# Lab Notebook: Mutating a Minibinder Against a Nucleotidyl Transferase Domain

A single tyrosine, the only aromatic residue in the targeted patch, gives this site its character. It sits on a helix of a polymerase nucleotidyl transferase domain-containing protein from the Bacteroidota/Chlorobiota group. The binder is a 75-residue helical minibinder. All structures and binding effects here are computed from models, and no experiment has yet tested them.

Target sequence: MENKEYIKPVELIKEYLAEQGINVSGLFLFGSRARGDNNPDSDYDLMIVVDKDFQQGEKRKLVSKIYKHLIENDSVLNIDLVIKPIEYYNWESQNIGFLSYSVKKEGILV

Starting binder sequence: NPKELAEIKRKMKIALRYIKAAKDPKEREKLKSKKSRRKIRRLLRYLRKHRDSGGEQIATIIDALIPVLLQVLKN

Predicted complex (target, then binder):
């Protein structure tokens, strides 16, 4: 059975970031849910690749605002977010020691 | 540590139920009781006290939960 609990949170994330003027270059489901070896209680691991550079602390504040948006729409549970600037994603996805490498290899564009 | 994390997540789920209830006018009226307000205030204290115990992700979600839950009390 394919579990689609991530669909509403993903749409809410895209809508929120668009409202903030932030271009999403890619949004990927990764981890056990993408591989299909998850437990029913496993998180949905989402990587949000954006074309924005961040000043110190700015990324954490954005993640907090995204979670607040999800909370207000009853869609926060079991969602684990990682934001990556596109430049870091592109470089890291070529290097086996980085999370983005795994995302490029086995992530699902959502 | 795993037992503490599970309890924190349980409390977060309770907070989400209050926030959801506050969106329905009929349920929101029930939340105005002194008993409900006291339970919500205790939940806020718990979340503040244990904010750092579940890791950075949990702390970030708790930081987002607190102002929304405070607004429920102000209705």
């Amino acid at each position: 059975m394919e579990n689609k609990e991530y669909i509403k949170p993903v749409e809410l994330i895209k809508e929120y970031l668009a409202e903030q003027g932030i271009n999403v270059s890619g949004l990927f489901l990764f981890g056990s849910r993408a591989r299909g070896d998850n437990n029913p209680d496993s998180d949905y691991d989402l990587m949000i690749v954006v074309d924005k550079d961040f000043q110190q602390g700015e990324k954490r504040k954005l993640v907090s605002k995204i979670y607040k948006h999800l909370i207000e729409n009853d869609s926060v549970l079991n969602i684990d977010l990682v934001i990556k600037p596109i430049e870091y994603y592109n470089w890291e996805s070529q290097n086996i020691g980085f999370l983005s490498y795994s995302v490029k290899k086995e992530g699902i564009l959502v | 540590n795993p037992k503490e994390l599970a309890e924190i997540k349980r409390k977060m789920k309770i907070a989400l139920r209050y926030i959801k209830a506050a969106k329905d006018p009929k349920e929101r009226e029930k939340l105005k009781s002194k008993k409900s307000r006291r339970k919500i205030r205790r939940l806020l204290r718990y979340l503040r006290k244990h904010r750092d115990s579940g890791g950075e992700q949990i702390a970030t979600i708790i930081d987002a939960l607190i102002p929304v839950l405070l607004q429920v009390l102000k209705n």

The tyrosine is the target's Tyr67. Along the same helix lie Arg60, Val63, Ser64, Lys68, Ile71 and Glu72. Nearby are Asp74, Leu77, Ile79 and Asp80, so the patch mixes greasy surface with acidic spots. The starting binder meets it with helix 1 and helix 4. Each variant below is compared with the parent sequence, meaning the best design up to that point.

## Ala64 to Lys

Ala64 lies on binder helix 4, where its small side chain rests against the target's Tyr67 and Lys68. The mutation replaces it with a long, positively charged lysine.

Predicted affinity falls sharply, and the parent sequence stays. The model finds no reliable placement for Lys64. A likely reason is charge: the new lysine arrives beside the target's own Lys68.

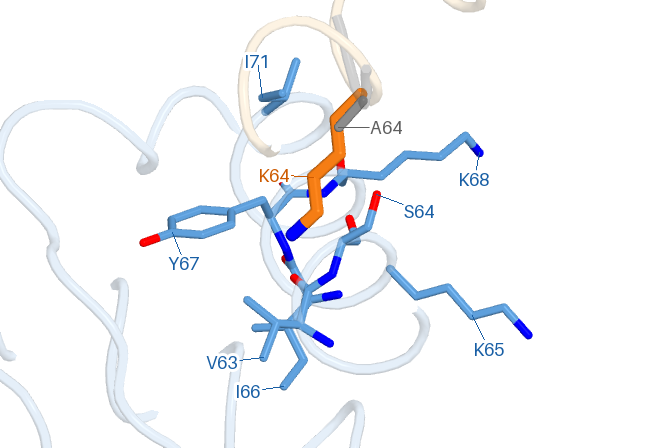
Ala64 to Lys laid onto the parent's pose, with the old side chain gray, the new one orange and target residues including Tyr67 and Lys68 blue. In every panel, a dashed line is a polar contact in that particular model; only those that persist from model to model count as bonds in the text.

## Val68 to Asn

Val68, further along helix 4, contacts the target's Lys68 in the parent sequence. The mutation swaps a hydrophobic side chain for a polar one of similar size.

The predicted effect is negative, plainly so, and the mutation is dropped. The modeled complex is too uncertain to assign Asn68 any contacts. Losing hydrophobic surface probably contributes.

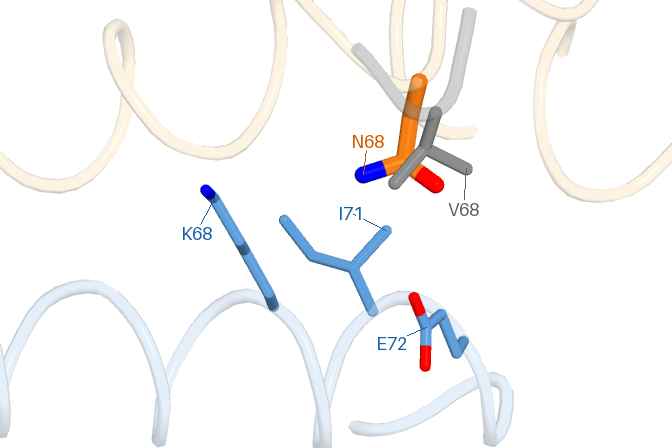
Val68 to Asn, with the target's Lys68, Ile71 and Glu72.

## Leu16 to Lys with Lys23 to Asp

This variant carries two mutations on helix 1. Leu16 packs against the target's Ile71, Val76 and Leu77, while Lys23 hydrogen-bonds to the backbone of Glu72.

The pair is predicted to bind far more weakly, so the parent sequence is kept. Neither new residue settles into a trustworthy position. Lys16 puts a charge among hydrophobic residues, and Asp23 puts a negative charge near the target's acidic Glu72; either could hurt, and this variant cannot separate them.

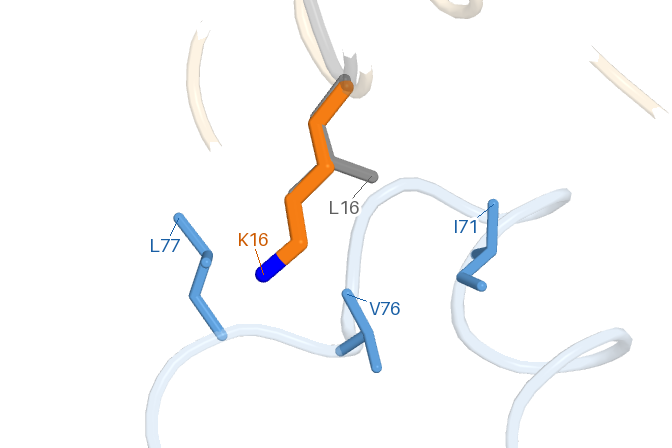
Leu16 to Lys laid onto the parent's pose, near the target's Ile71, Val76 and Leu77.

## Lys23 to Ile

Here Lys23 changes alone. Its side chain starts with the hydrogen bond to the backbone of the target's Glu72, and isoleucine takes its place.

Predicted affinity drops by a large margin, and lysine stays in the parent sequence. No dependable contacts can be read for Ile23. Isoleucine's side chain cannot form a hydrogen bond, which likely explains at least part of the loss.

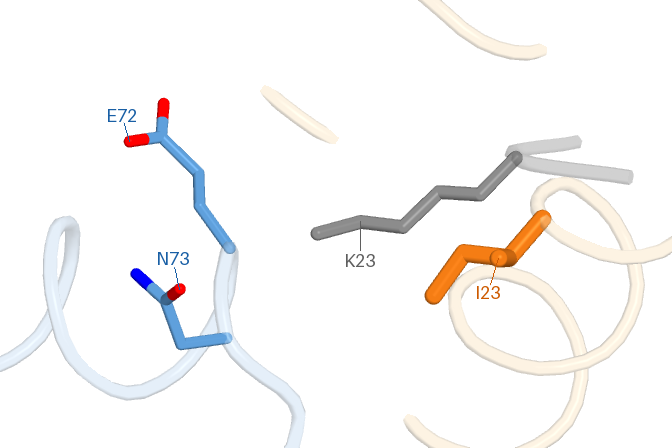
Lys23 to Ile, with the target's Glu72 and Asn73.

## Gln57 to His with Ile61 to Gln

Both mutations sit on helix 4. Gln57 hydrogen-bonds to the backbone of the target's Ile79 and packs on Asp80; Ile61 packs on Tyr67.

Predicted affinity is essentially unchanged, and the pair is not carried forward. His57 now hydrogen-bonds to Asp80 while still packing on it, and Gln61 keeps the contact with Tyr67. Elsewhere, binder Leu16 loses Val76 and Lys20 loses its salt bridge with Asp74. These gains and losses may roughly cancel.

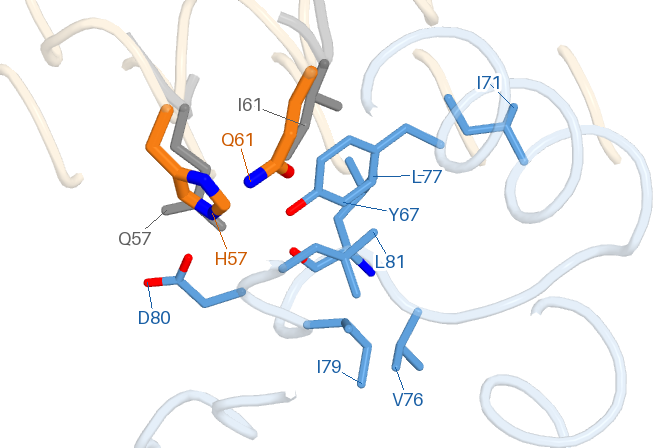
Gln57 to His and Ile61 to Gln, near the target's Tyr67, Ile79 and Asp80.

## Ala64 to Gly

Position 64 on helix 4 is revisited. Alanine touches the target's Tyr67 and Lys68, and the mutation removes its one small side-chain group.

Predicted affinity rises by a large margin, and Gly64 enters the parent sequence. The glycine itself only grazes Ser64, Lys68 and Ile71. Around it, binder Lys23 gains a salt bridge with Asp74, Pro67 packs on Lys68, and Val68 reaches Ile71. Lys20 gives up its salt bridge with Asp74, and Gln57 its hydrogen bond to the Ile79 backbone. Less bulk at this position probably lets the surrounding residues fit better.

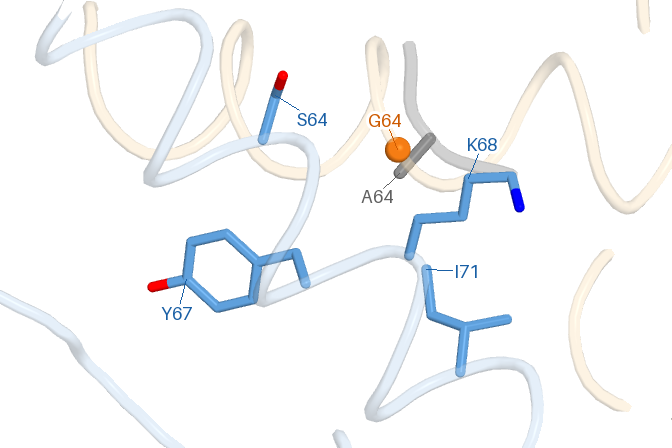
Ala64 to Gly, with the target's Ser64, Tyr67, Lys68 and Ile71.

## Pro67 to Lys

Binder Pro67, on helix 4, packs on the target's Lys68 in the updated parent sequence. The mutation puts a lysine there.

The predicted effect is strongly negative, and proline is retained. Lys67 has no well-defined place in the model. Like charges facing each other, the new lysine and the target's Lys68, offer a plausible cause.

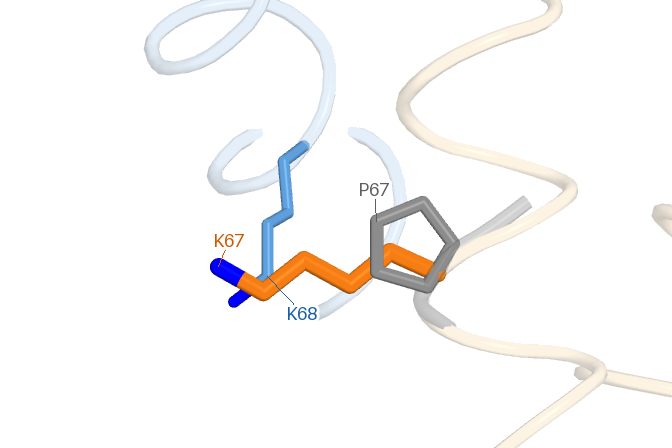
Pro67 to Lys laid onto the parent's pose, beside the target's Lys68.

## Gln57 to Trp

In the current parent sequence, Gln57 on helix 4 both hydrogen-bonds to and packs on the target's Asp80. The mutation introduces tryptophan, a large aromatic residue.

Binding is predicted to weaken greatly, and glutamine remains. Where Trp57 would sit is unclear from the model. Its bulky, mostly hydrophobic side chain is probably a poor substitute for a polar one beside an acidic residue.

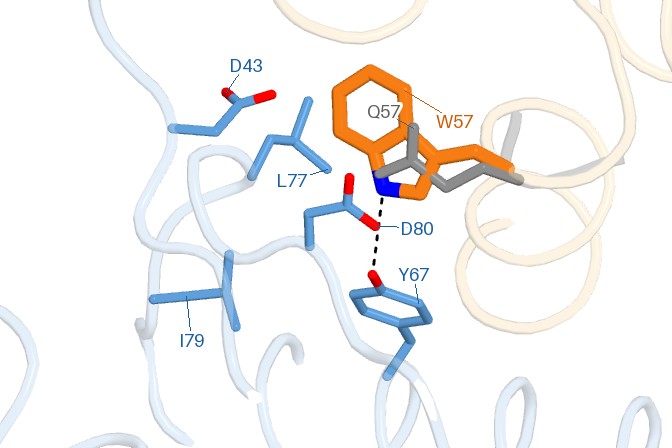
Gln57 to Trp, with target residues including Tyr67, Ile79 and Asp80.

## Glu4 to Ile

Glu4 lies on helix 1, away from the interface, and has no lasting contact with the target. The mutation trades its negative charge for a hydrophobic side chain.

Predicted affinity barely moves, and the parent sequence is unchanged. Ile4 makes no lasting contact either, which fits the flat result.

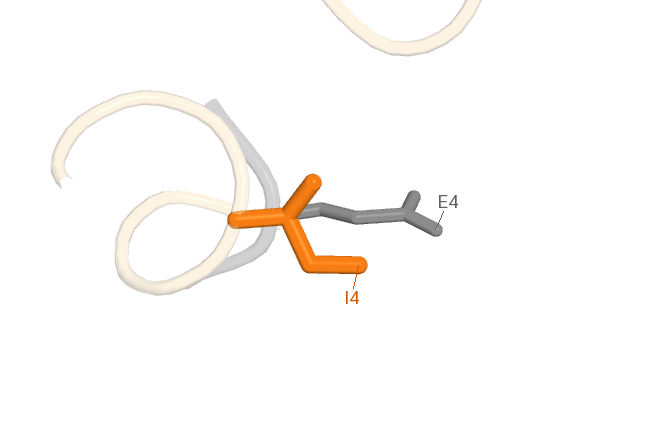
Glu4 to Ile, with no target residue close enough to be drawn.

## Lys23 to Gln

Lys23 on helix 1 now does two jobs: it hydrogen-bonds to the backbone of the target's Glu72 and forms a salt bridge with Asp74. Glutamine is polar but uncharged.

Predicted affinity falls steeply, so lysine is kept. The model does not hold Gln23 in any convincing arrangement. Glutamine can hydrogen-bond but cannot form a salt bridge with Asp74, so the missing positive charge is a likely factor.

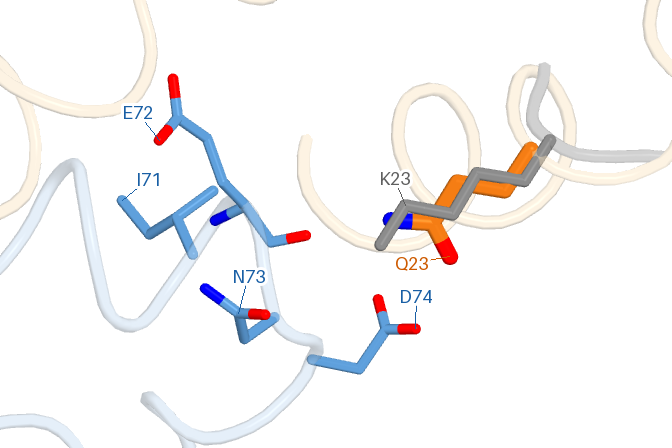
Lys23 to Gln laid onto the parent's pose, near the target's Glu72 and Asp74.

## Gln57 to Val

Position 57 on helix 4 is tested again. Gln57 hydrogen-bonds to and packs on the target's Asp80, and the mutation replaces it with a smaller, hydrophobic valine.

The variant is predicted to be much weaker, and glutamine stays. Contacts for Val57 cannot be assigned with any confidence. Valine's side chain has no hydrogen bond to offer Asp80, which probably matters here.

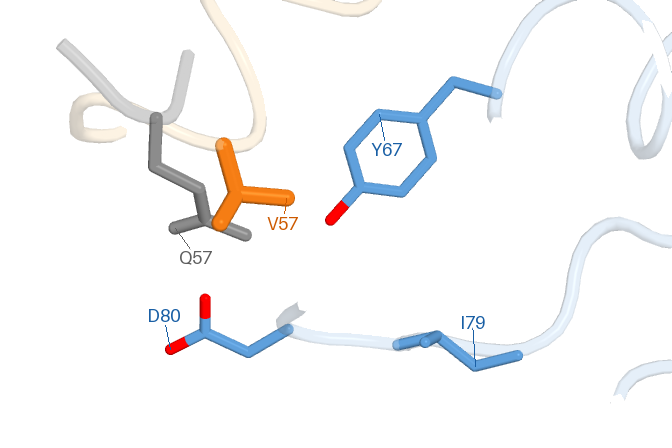
Gln57 to Val, with the target's Tyr67, Ile79 and Asp80.

## Leu16 to Arg

Leu16 on helix 1 packs against the target's Ile71 and Val76 in the parent sequence. The mutation substitutes a long, positively charged arginine.

A large loss of affinity is predicted, and leucine is retained. Arg16 finds no stable home in the model. The likely problem is a charged group set against hydrophobic neighbors.

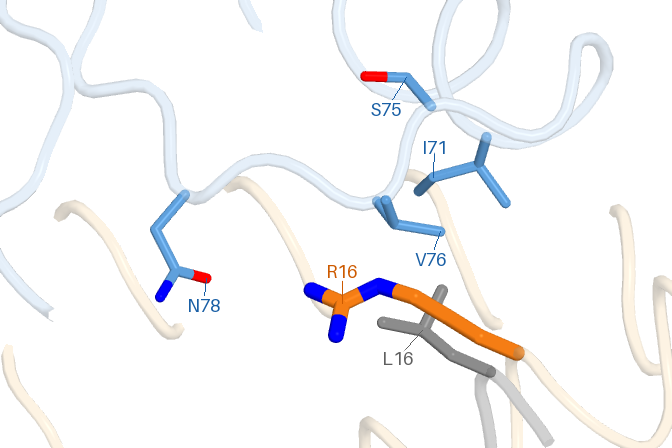
Leu16 to Arg, with target residues including Ile71 and Val76.

## Ile19 to Ser with Leu65 to Phe

Two residues facing the target's Ile71 change together. Ile19, on helix 1, only brushes it; Leu65, on helix 4, packs on it.

The predicted effect is negative, and neither mutation is adopted. Ser19 still brushes Ile71 and Phe65 still packs on it, so the direct contacts do not account for the drop. Elsewhere, binder Lys23 packs on Glu72 but loses its salt bridge with Asp74, which Lys20 picks up, and Val68 loses Lys68 and Glu72. Those shifts may contribute, though the share of each mutation is unknown.

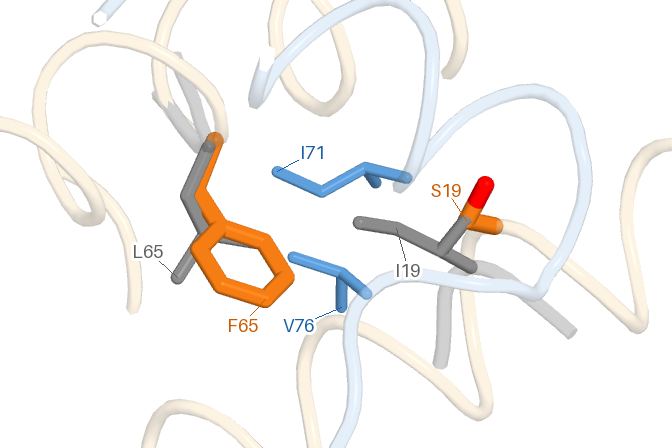
Leu65 to Phe and Ile19 to Ser, near the target's Ile71 and Val76.

## Leu65 to Gln

Leu65 on helix 4 changes alone this time. It packs on the target's Ile71, and the mutation gives it a polar side chain.

Predicted affinity falls far below the parent's, and leucine remains. Gln65 cannot be placed with confidence. Setting a polar group against hydrophobic Ile71 is a probable cause.

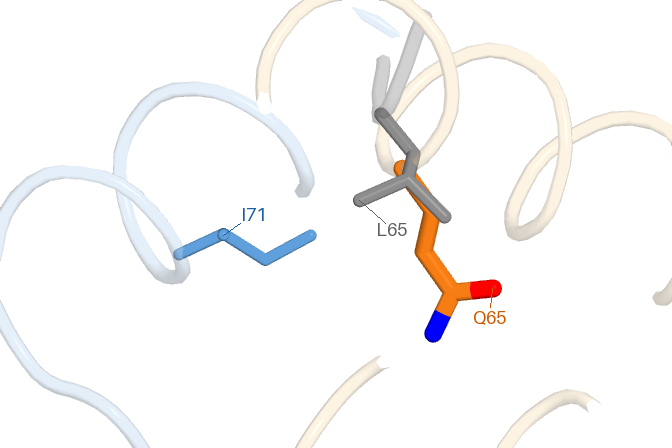
Leu65 to Gln, with the target's Ile71.

## Ile19 to Arg

Ile19 on helix 1 makes only light contact with the target's Ile71. The mutation brings in a longer, positively charged side chain.

The model predicts a severe loss, and isoleucine is kept. No clear position emerges for Arg19. Charge and added length near Ile71 probably fit badly, although the light original contact alone does not explain so large an effect.

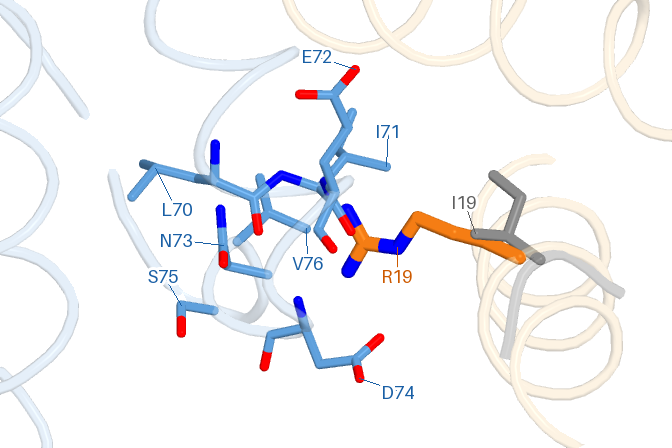
Ile19 to Arg laid onto the parent's pose, with target residues including Ile71, Glu72 and Asp74.

## Val68 to Arg

Val68 on helix 4 now contacts the target's Lys68, Ile71 and Glu72. The mutation swaps this compact hydrophobic residue for a long, positively charged one.

Predicted affinity declines heavily, and valine stays. Arg68 has no believable set of contacts. Although Glu72 is nearby and acidic, the arginine also approaches positively charged Lys68 and gives up valine's hydrophobic surface, which likely costs more.

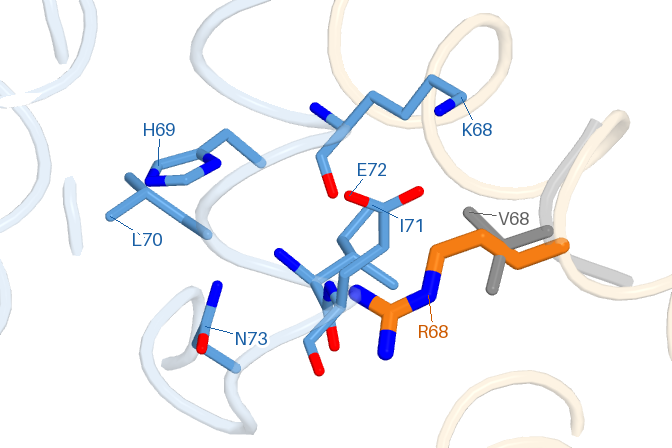
Val68 to Arg laid onto the parent's pose, near the target's Lys68, Ile71 and Glu72.

## Ile61 to Lys with Asn75 to Gln

Ile61 on helix 4 packs on the target's Tyr67. Asn75, at the loose end of the chain, has no lasting contact with the target. Both change in this variant.

Predicted affinity rises, and both mutations join the parent sequence. Lys61 keeps its contact with Tyr67, hydrogen-bonds to the backbone of Leu77 and Ile79, and forms a salt bridge with Asp80. Gln57 gains hydrogen bonds to Tyr67 and to the Leu81 backbone, while Val68 loses Lys68. Gln75 still touches nothing lastingly. The opposite charges of Lys61 and Asp80 probably help, but the two mutations are not tested apart.

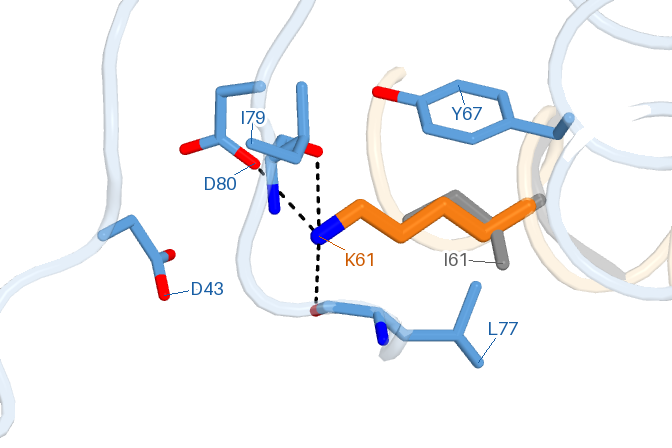
Ile61 to Lys, with target residues including Tyr67, Leu77, Ile79 and Asp80.

## Pro2 to Ala

Pro2 sits at the start of helix 1 and has no lasting contact with the target. The mutation replaces it with alanine.

The predicted change is negligible, and proline stays in the parent sequence. Ala2 remains clear of the target. Binder Glu56 does gain packing and a salt bridge with Arg60, yet the prediction shows no benefit, and the contacts do not say why.

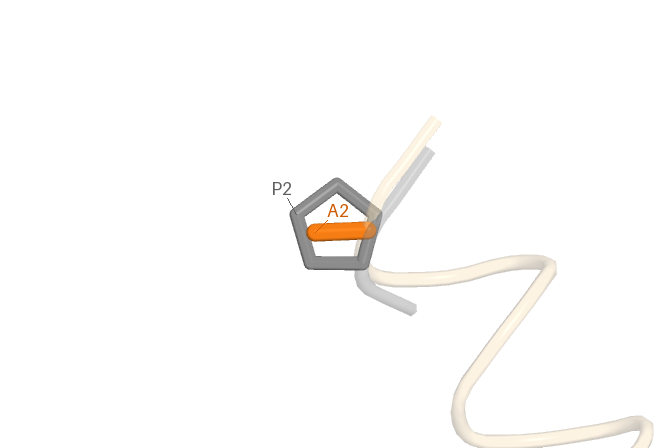
Pro2 to Ala, with no target residue close enough to be drawn.

## Thr60 to Leu

Thr60 on helix 4 packs against the target's Val63, Ser64 and Tyr67. The mutation replaces a small, partly polar side chain with a larger hydrophobic one.

The predicted effect is positive, and Leu60 is carried into the parent sequence. It keeps Val63 and Tyr67, adds Arg60 and leaves Ser64. The extra hydrophobic surface against Val63 and Tyr67 is a likely source of the gain.

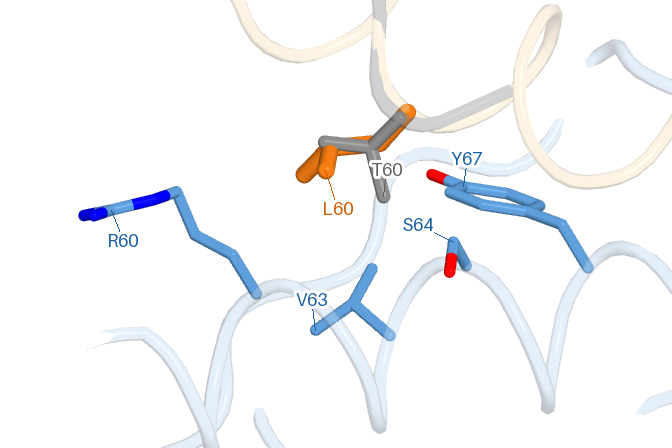
Thr60 to Leu, with the target's Arg60, Val63, Ser64 and Tyr67.

## The Final Design

The last variant is the best of the series, and its predicted affinity is far above that of the starting binder. It carries Leu60, Lys61, Gly64 and Gln75.

Final binder sequence: NPKELAEIKRKMKIALRYIKAAKDPKEREKLKSKKSRRKIRRLLRYLRKHRDSGGEQIALKIDGLIPVLLQVLKQ

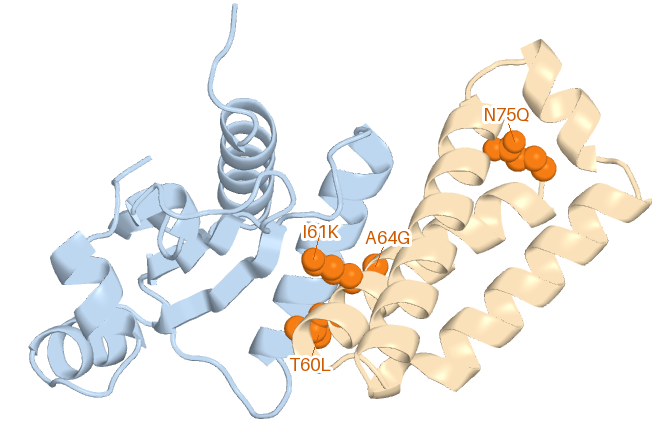
The whole final complex, with the target pale blue, the binder pale orange and the side chains that differ from the start shown as orange spheres.

## What This Target Wants from a Binder

The predictions favor a hydrophobic core around the target's Ile71 and Leu77. Binder Leu16 and Leu65 serve it best as leucines: charge at 16 and a polar group at 65 are both predicted to be costly. Phenylalanine at 65 was tried only alongside a change at 19, so its own effect is open. Ile19 should not become arginine, even though it touches the target lightly. Val68 belongs to the same surface, and both polar and charged replacements are predicted to hurt.

Around that core, charge needs careful placement. The predictions favor lysine at position 23, close to Asp74 and the backbone of Glu72; neither isoleucine nor neutral glutamine replaces it well. Lysine at 61 looks promising beside Asp80, though it arrived together with Gln75. Near the target's Lys68, added positive charge is best avoided, as the lysine variants at 64 and 67 suggest.

Size and polarity matter too. Position 64 favors glycine, the smallest choice. Position 60 favors leucine over threonine against Val63 and Tyr67. Position 57 favors a hydrogen-bonding side chain near Asp80: glutamine serves, histidine is tolerated in a paired variant, and valine and tryptophan are predicted to fail. Changes at positions 2 and 4, far from the target, make little predicted difference.